The starting design is an antibody Fv modelled against 2,4-dihydroxyhept-2-ene-1,7-dioic acid aldolase from Alteromonadales. All structures and effects described here come from computation, not from experiment.

Target sequence: MKGMVFTEFMDMVEEVFSADILEDIIEKSELPNNGAYTAVGTYSHEEIVTMTANLSQIVDIPVATLLEIFGKHLFARFSERYPAFFADVSEPFEFLKNIDNYIHVEVRKLYPDAELPRFYHQQKSATELTMYYLSSRHFEDLAVGLIMGCLAHFKVTGEVCKTEGKYQGEEAIEITIKLF

Starting design: VH: EVQLQESGPSLVKPSQTLSLTCSVTGDSITRHIVSWIRKFPGNKLEYMGYIIYVNFEFYHPSLKSRISITRDTSKNQYYLQLNSVTTEDTATYYCASRQNSVWGAGTTVTVSS VL: DIVLTQSPATLSVTPGDSVSLSCRASQSSADYLHWYQQKSHESPRLLIKYAIQLESGIPSRFSGSGSGTDFTLSINSVETEDFGMYFCQQNKGSSITFGGGTKLEIK

Co-folded model of the target and the binder:
């Protein structure tokens, strides 16, 4: 997992909670580098899982909710860093249906060996989209958060729900987005 | 040691807004996520909600339309606002820190004409 | 929402007895279930978090067990200071909810 994910997680904790809470999770997590991540470094995903679990215990908020908060934060940072991806996109479903293209192209340029989640989609109506999340790492709560961040970027409100299911015989998480 | 204390009116008329303050001493509220909980006559507890900073509000579904929780870090205080109260809102109201499970002593609010 | 059903509503015991209090969830709460004690004229006090984790400063005669939908708070050798109300709370559903409570009273 790339160090940018860790630095953005720590930045989210500082902005959304506080610097004091960030300090507490670093101390409790007993990280190999004491939280000294670099954006381009490669680190075990277990370290982010540990920090998230410790944050959950400190603030008494479920890990699923914290990952959704983090996903929303990440999307905001992504939209600030890559404004060109939004130049010709006027609504969230247009962006979300192309998410594999945007994410995979940019990540592969910097990290050719990265293992990436797969997304498929089925648009049911102008106000309903289903996304299928396929990944061995089970970060579907983070994916829900990223989708919520996308809705917020386009200033659209909606409901985002996930359920277990299948896509073409493979196990998947079905993420249903309904715009209001 | 961190301490929480609720303050506000003990009597509110139906249809008015109930406003309560949770004052935190012994530590900065930047270290504390404060929840509001109420206890009805008959010893039933209801978790009203909490906030995480600016954009994350977690409210009981039955209260979402009329509840607001805010804070002021310069005063080291959290606030509860409950609009359009009825006699069914008569309860003892608590604030509590989620991090260390410290509760205020509670304040009893009666909603009556 | 996850509805928590506590039983019994009242439990009358003699000091020294061992007791078990039940909390049943309408849906799986996984391990996001907590137990609180509230004595007369006091604020609630956290006893057990995440179904089994004894909170610091709580006597070891208290223990929690269970998972999913069925949870138990056990008190080995009840002491006179243990009488009061006991509540379970879940933190997994779309909102946080409490059970209706169990009153532990002297026989």
């Amino acid at each position: 997992m790339k160090g940018m994910v860790f630095t953005e997680f720590m930045d989210m904790v500082e902005e959304v909670f506080s610097a004091d809470i960030l300090e507490d999770i670093i101390e409790k997590s007993e990280l190999p580098n004491n939280g000294a991540y670099t954006a381009v470094g490669t680190y075990s995903h277990e370290e982010i899982v540990t920090m998230t679990a410790n944050l959950s215990q400190i603030v008494d908020i479920p890990v699923a909710t914290l990952l959704e908060i983090f996903g929303k934060h990440l999307f905001a940072r992504f939209s600030e860093r890559y404004p060109a991806f939004f130049a010709d996109v006027s609504e969230p479903f247009e962006f979300l249906k192309n998410i594999d293209n945007y994410i995979h192209v940019e990540v592969r340029k910097l990290y050719p060996d990265a293992e990436l989640p797969r997304f498929y989609h089925q648009q049911k109506s102008a106000t309903e989209l289903t996304m299928y999340y396929l990944s061995s790492r089970h970060f579907e709560d983070l994916a829900v958060g990223l989708i919520m961040g996308c809705l917020a970027h386009f200033k659209v409100t909606g409901e985002v729900c996930k359920t277990e299911g299948k896509y073409q015989g493979e196990e998947a998480i079905e993420i249903t987005i309904k715009l209001f | 040691e961190v301490q929480l204390q609720e303050s506000g009116p003990s009597l509110v008329k139906p249809s008015q807004t109930l406003s309560l303050t949770c004052s935190v001493t012994g530590d900065s509220i930047t270290r504390h996520i404060v929840s509001w909980i109420r206890k009805f006559p008959g010893n039933k507890l209801e978790y009203m909600g909490y906030i995480i900073y600016v954009n994350f509000e977690f409210y009981h579904p039955s209260l979402k339309s009329r509840i607001s929780i805010t804070r002021d870090t310069s005063k080291n205080q959290y606030y509860l606002q409950l609009n359009s109260v009825t006699t069914e809102d008569t309860a003892t109201y608590y604030c509590a820190s989620r991090q260390n499970s410290v509760w205020g002593a509670g304040t009893t609010v009666t909603v009556s004409s | 929402d996850i509805v928590l059903t506590q039983s019994p509503a009242t439990l009358s015991v003699t000091p020294g007895d061992s007791v078990s209090l039940s909390c049943r969830a309408s849906q799986s709460s996984a391990d996001y279930l907590h137990w609180y004690q509230q004595k007369s004229h006091e604020s609630p006090r956290l006893l057990i978090k995440y179904a089994i984790q004894l909170e610091s400063g709580i006597p070891s005669r208290f223990s929690g067990s269970g998972s999913g939908t069925d949870f138990t708070l056990s008190i080995n050798s009840v002491e006179t200071e243990d009488f009061g109300m006991y509540f379970c709370q879940q933190n997994k559903g779309s909102s946080i909810t409490f059970g209706g409570g169990t009153k532990l009273e002297i026989k």

Residues are numbered sequentially along each chain, and antibody residues carry a VH or VL label. The Fv sits on a mostly helical surface, with VH I33, Y50 and I52 covering a hydrophobic patch formed by target V16, F17, V59 and I61. To one side, VH R31 forms salt bridges with target D20 and D24. To the other, VH R98, VL H34 and VL N91 hydrogen bond to the target loop around D60. Each round mutates the baseline, the best design so far.

We begin in CDR-H3 with R to N at VH position 98. The change seems to hurt predicted binding badly. Arginine forms a salt bridge with target D60 and hydrogen bonds to the backbone of V59 and D60. With the shorter, neutral asparagine, the model cannot place the antibody reliably, so we keep arginine.

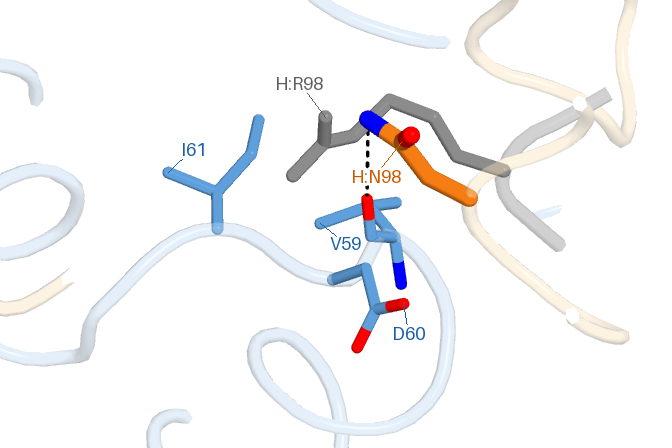
R to N at VH position 98 near target V59, D60 and I61, with the old side chain gray, the new one orange and the target's residues blue. Dashes in these pictures mark polar contacts in a single prediction; only those that persist from model to model count as bonds in the text.

Round 2 tries I to L at VH position 52, in CDR-H2. According to the structural model, this greatly increases binding. Both isomers touch target V16, F17 and I61, and VH V54 now also meets E15. Leucine branches farther from the backbone, which may fit the patch better. The mutation joins the baseline.

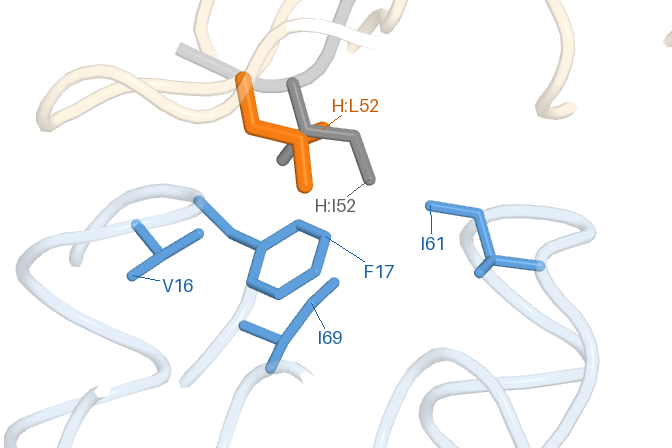
I to L at VH position 52, with target V16, F17, I61 and I69.

Next comes I to V at VH position 33, in CDR-H1. For this variant, binding probably persists unchanged. Valine still reaches target F17 and V59, so isoleucine's extra carbon appears dispensable. With nothing gained, isoleucine stays.

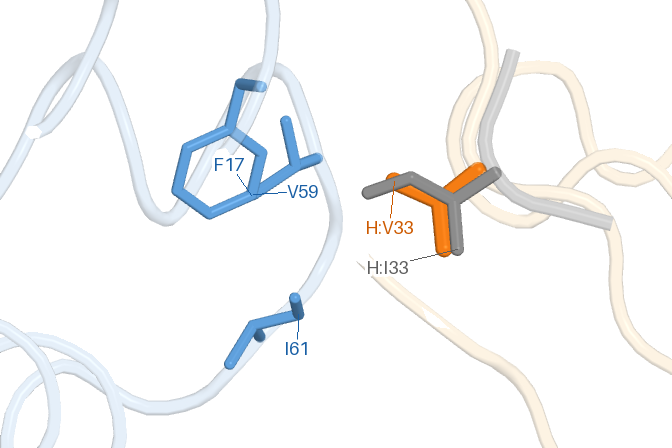
I to V at VH position 33, with target F17, V59 and I61.

Round 4 tests R to Y at VH position 98, which seems to hurt modelled binding severely. Tyrosine rests against target D60 but lacks arginine's hydrogen bond to its backbone. VL H34 also loses its bond to D60, and VH I33 loses contact with F17. Together with round 1, this suggests that the loop needs arginine's long, flexible reach and hydrogen bond donors, so arginine remains.

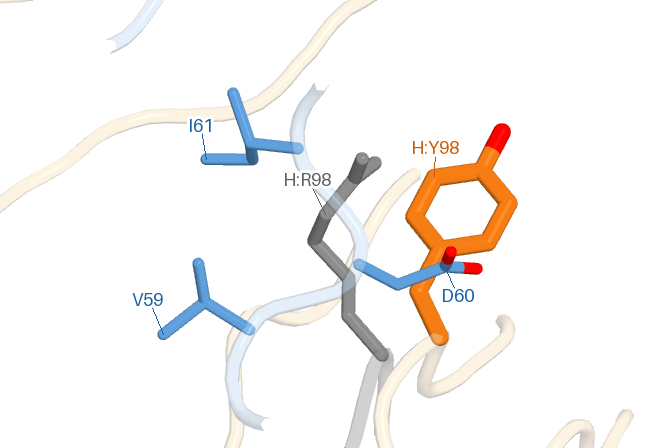
R to Y at VH position 98, with target V59, D60 and I61.

In CDR-L3, we try G to N at VL position 93. The model indicates that binding is essentially unaffected. Glycine's backbone hydrogen bond to target T65 gives way to glancing contact with P62 and T65, and VL Y32 loses its bond to the V63 backbone. These bonds apparently matter little, and we retain glycine.

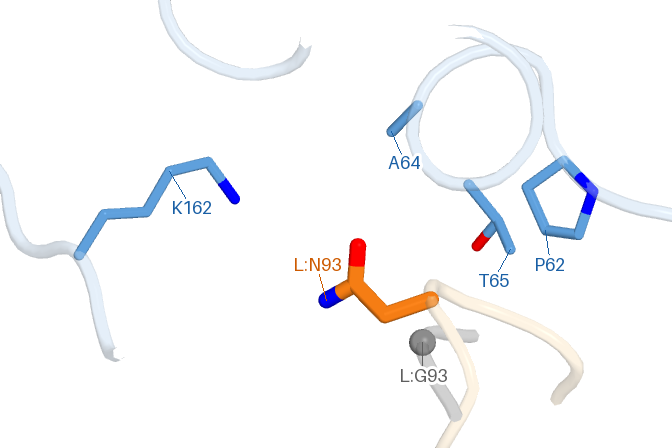
G to N at VL position 93, with target P62, A64 and T65.

Round 6 makes the CDR-H2 mutation F to L at VH position 56. Predicted binding probably holds steady. Leucine keeps phenylalanine's contacts with target V16 and I69 but misses K72, while VH V54 picks up V16. A smaller hydrophobic group seems adequate, though the baseline keeps phenylalanine.

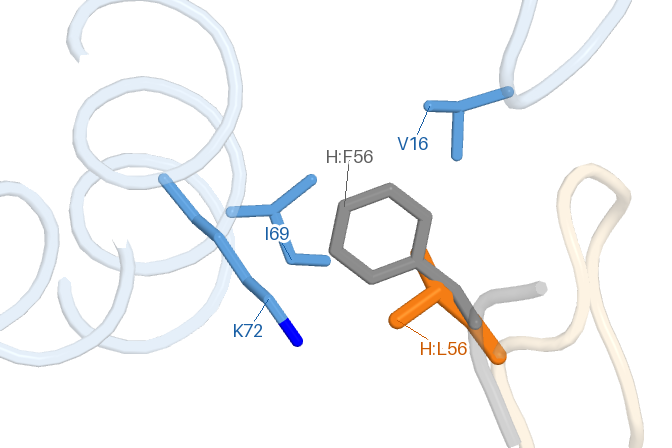
F to L at VH position 56, with target V16, I69 and K72.

In the same loop, we try V to L at VH position 54. The change seems to help predicted binding. Both residues lie against target E15, so no new partner explains the gain. The longer leucine may cover more of the glutamate's nonpolar stem. We carry it forward alongside VH L52.

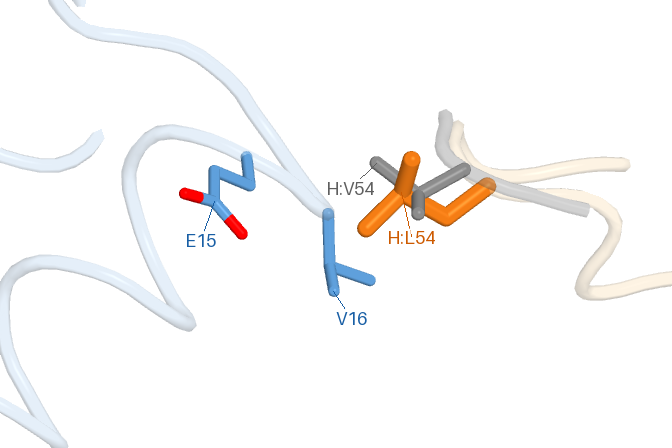
V to L at VH position 54, with target E15 and V16.

Round 8 tests Y to M at VH position 50, in CDR-H2. According to the model, this sharply decreases binding. Methionine still touches target I61, but VL Y32 and H34 lose their hydrogen bonds to the V63 backbone and D60. VH R98 gains a salt bridge with D60, which evidently does not compensate. The rigid ring may help hold its neighbors in place, and we keep it.

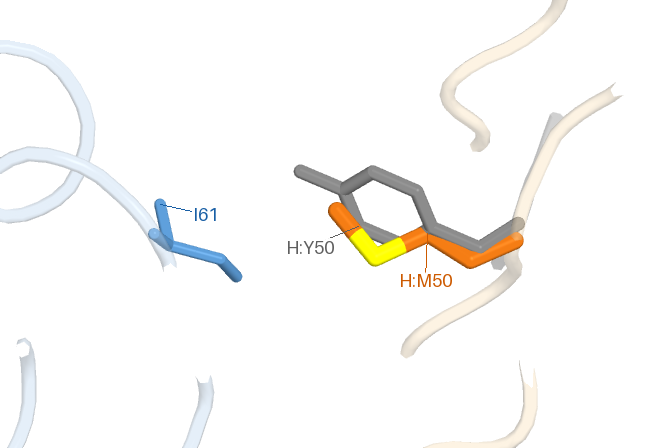
Y to M at VH position 50, with target I61.

Next is S to R at VH position 101, in CDR-H3. For this variant, computed binding probably stays level. Serine has no lasting contact with the target, whereas arginine forms a salt bridge with D60. However, VL H34 and VL Y50 lose their hydrogen bonds to that aspartate, so the mutation seems merely to exchange its partners. Serine stays.

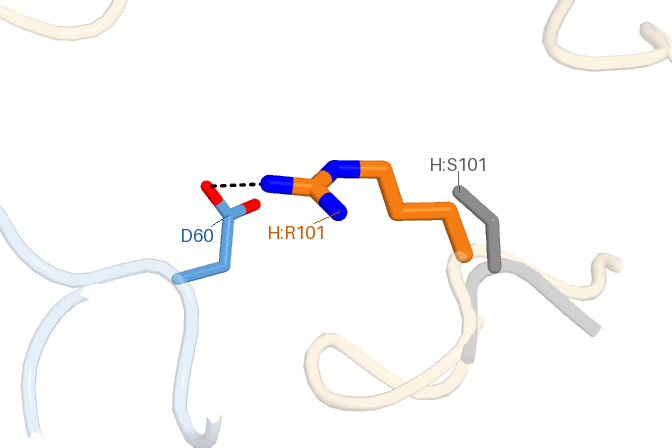
S to R at VH position 101, with target D60.

Round 10 tries Y to R at VH position 53, in CDR-H2. The change seems to do nothing to predicted binding. Tyrosine lies against target V16 and F17, and arginine against E15 and V16. Both keep a backbone-to-backbone hydrogen bond with V16, which may matter more than the ring. The baseline is unchanged.

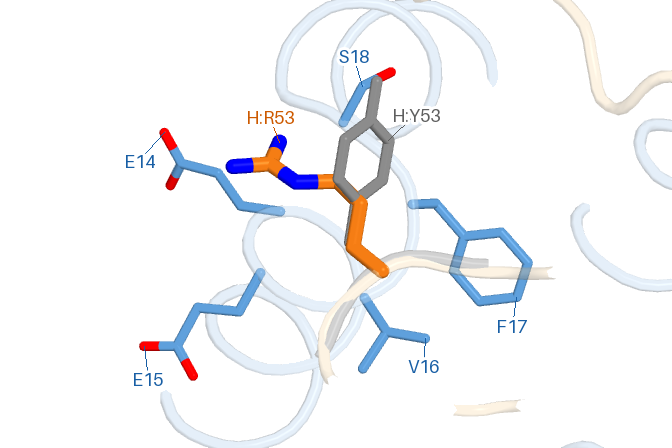
Y to R at VH position 53, with target E15, V16 and F17.

In CDR-L1, we test Y to F at VL position 32. The structural model puts binding at about the baseline level. Removing the hydroxyl removes the hydrogen bond to the target V63 backbone, and VL N91 loses a bond to D60. The ring stays on P62 and also meets I61, perhaps offsetting those losses. We keep tyrosine.

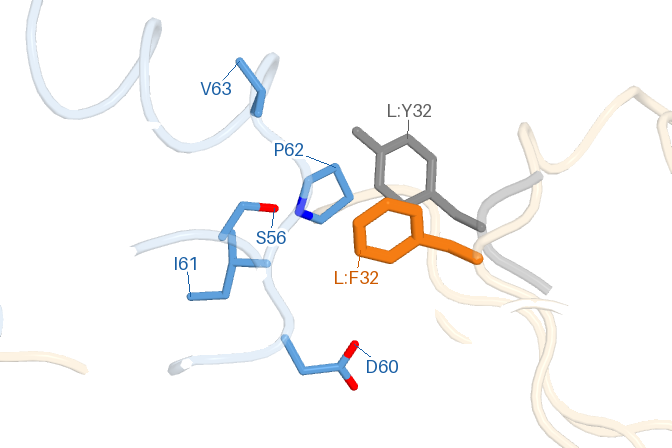
Y to F at VL position 32, with target D60, I61, P62 and V63.

Round 12 introduces Y to L at VH position 53. Binding probably remains much the same in the model. Like arginine, leucine trades target F17 for E15 while preserving the packing and backbone bond with V16. The position accepts quite different chemistries, but tyrosine stays in the baseline.

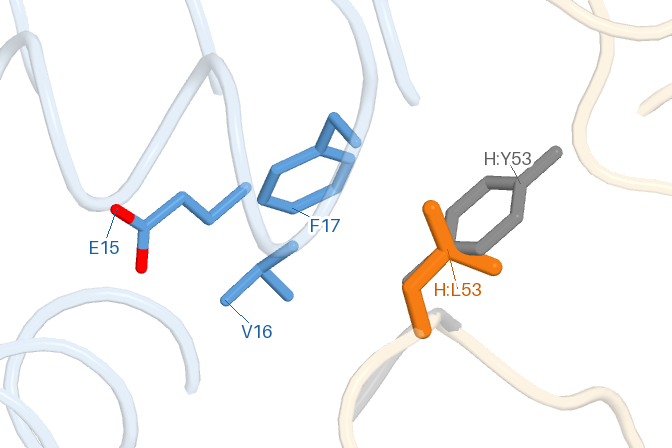
Y to L at VH position 53, with target E15, V16 and F17.

Next we try L to W at VH position 52, which seems to hurt predicted binding drastically. Leucine nestles among target V16, F17 and I61, whereas tryptophan yields no trustworthy model of the complex. Its double ring is plausibly too large for a site sensitive even to a change of isomer. Leucine remains.

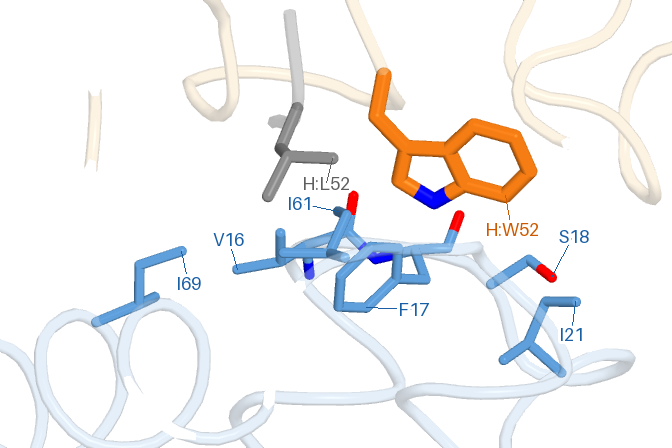
L to W at VH position 52, with target V16, F17 and I61.

Round 14 tests Y to R at VH position 50. According to the model, this decreases binding. Arginine keeps the contact with target I61 and adds a hydrogen bond to the D60 backbone, but VH R98 loses its bonds to the V59 and D60 backbone, and VH I33 loses F17. As with methionine, a flexible replacement seems to unsettle the surrounding contacts, so tyrosine stays.

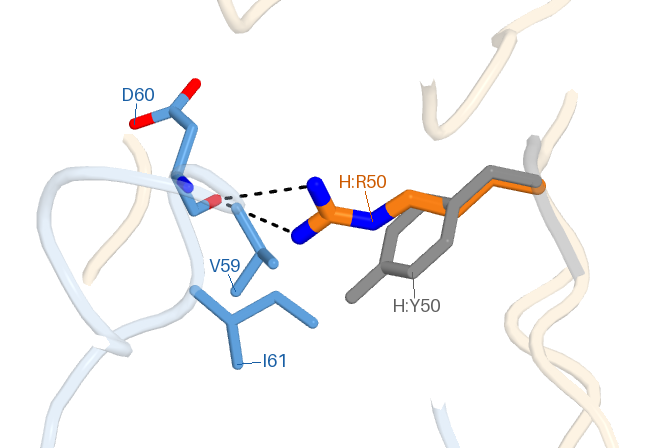
Y to R at VH position 50, with target V59, D60 and I61.

Round 15 makes the mutation Y to I at VH position 53. For this variant, predicted binding probably deteriorates. Isoleucine retains the packing and backbone bond with target V16, but loses F17 without gaining E15 as arginine and leucine do. Branching next to the backbone may limit its reach, and we keep tyrosine.

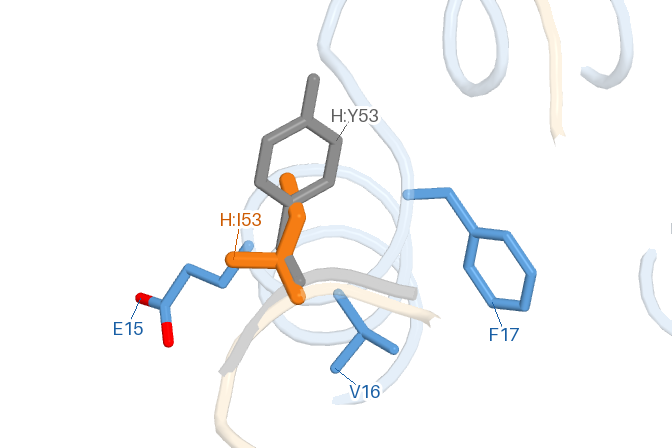
Y to I at VH position 53, with target E15, V16 and F17.

The best design carries I to L at VH position 52 and V to L at VH position 54. Its interface is modelled with confidence, and it is predicted to bind far better than the start.

Final design: VH: EVQLQESGPSLVKPSQTLSLTCSVTGDSITRHIVSWIRKFPGNKLEYMGYILYLNFEFYHPSLKSRISITRDTSKNQYYLQLNSVTTEDTATYYCASRQNSVWGAGTTVTVSS VL: DIVLTQSPATLSVTPGDSVSLSCRASQSSADYLHWYQQKSHESPRLLIKYAIQLESGIPSRFSGSGSGTDFTLSINSVETEDFGMYFCQQNKGSSITFGGGTKLEIK

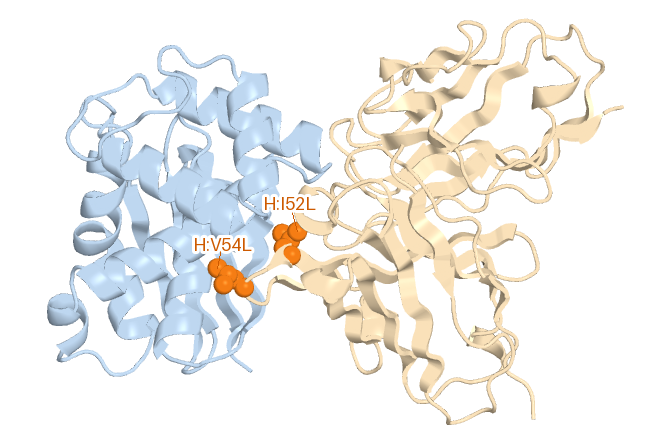
The whole final complex, with the target pale blue, the antibody pale orange and the side chains that differ from the start as orange spheres.

For this target, the predictions favor a close hydrophobic fit over V16, F17 and I61, with leucine at VH 52 and another leucine at VH 54 against E15. Around the D60 loop, they favor arginine at VH 98 and tyrosine at VH 50, with VL H34, Y50 and N91 supplying further hydrogen bonds. VH T30 and R31 engage target S18, D20 and D24 in both the starting and final models, though their importance is untested.

There is more latitude at VH 33 and 56, which accept smaller hydrophobic residues, and at VL 32 and 93. VH 53 takes tyrosine, arginine or leucine, each touching F17 or E15 as well as V16. The predictions argue against tryptophan at VH 52, isoleucine at VH 53, and the replacements tried for VH R98 and VH Y50. They also give no reason to add a partner for D60 that displaces the ones it already has.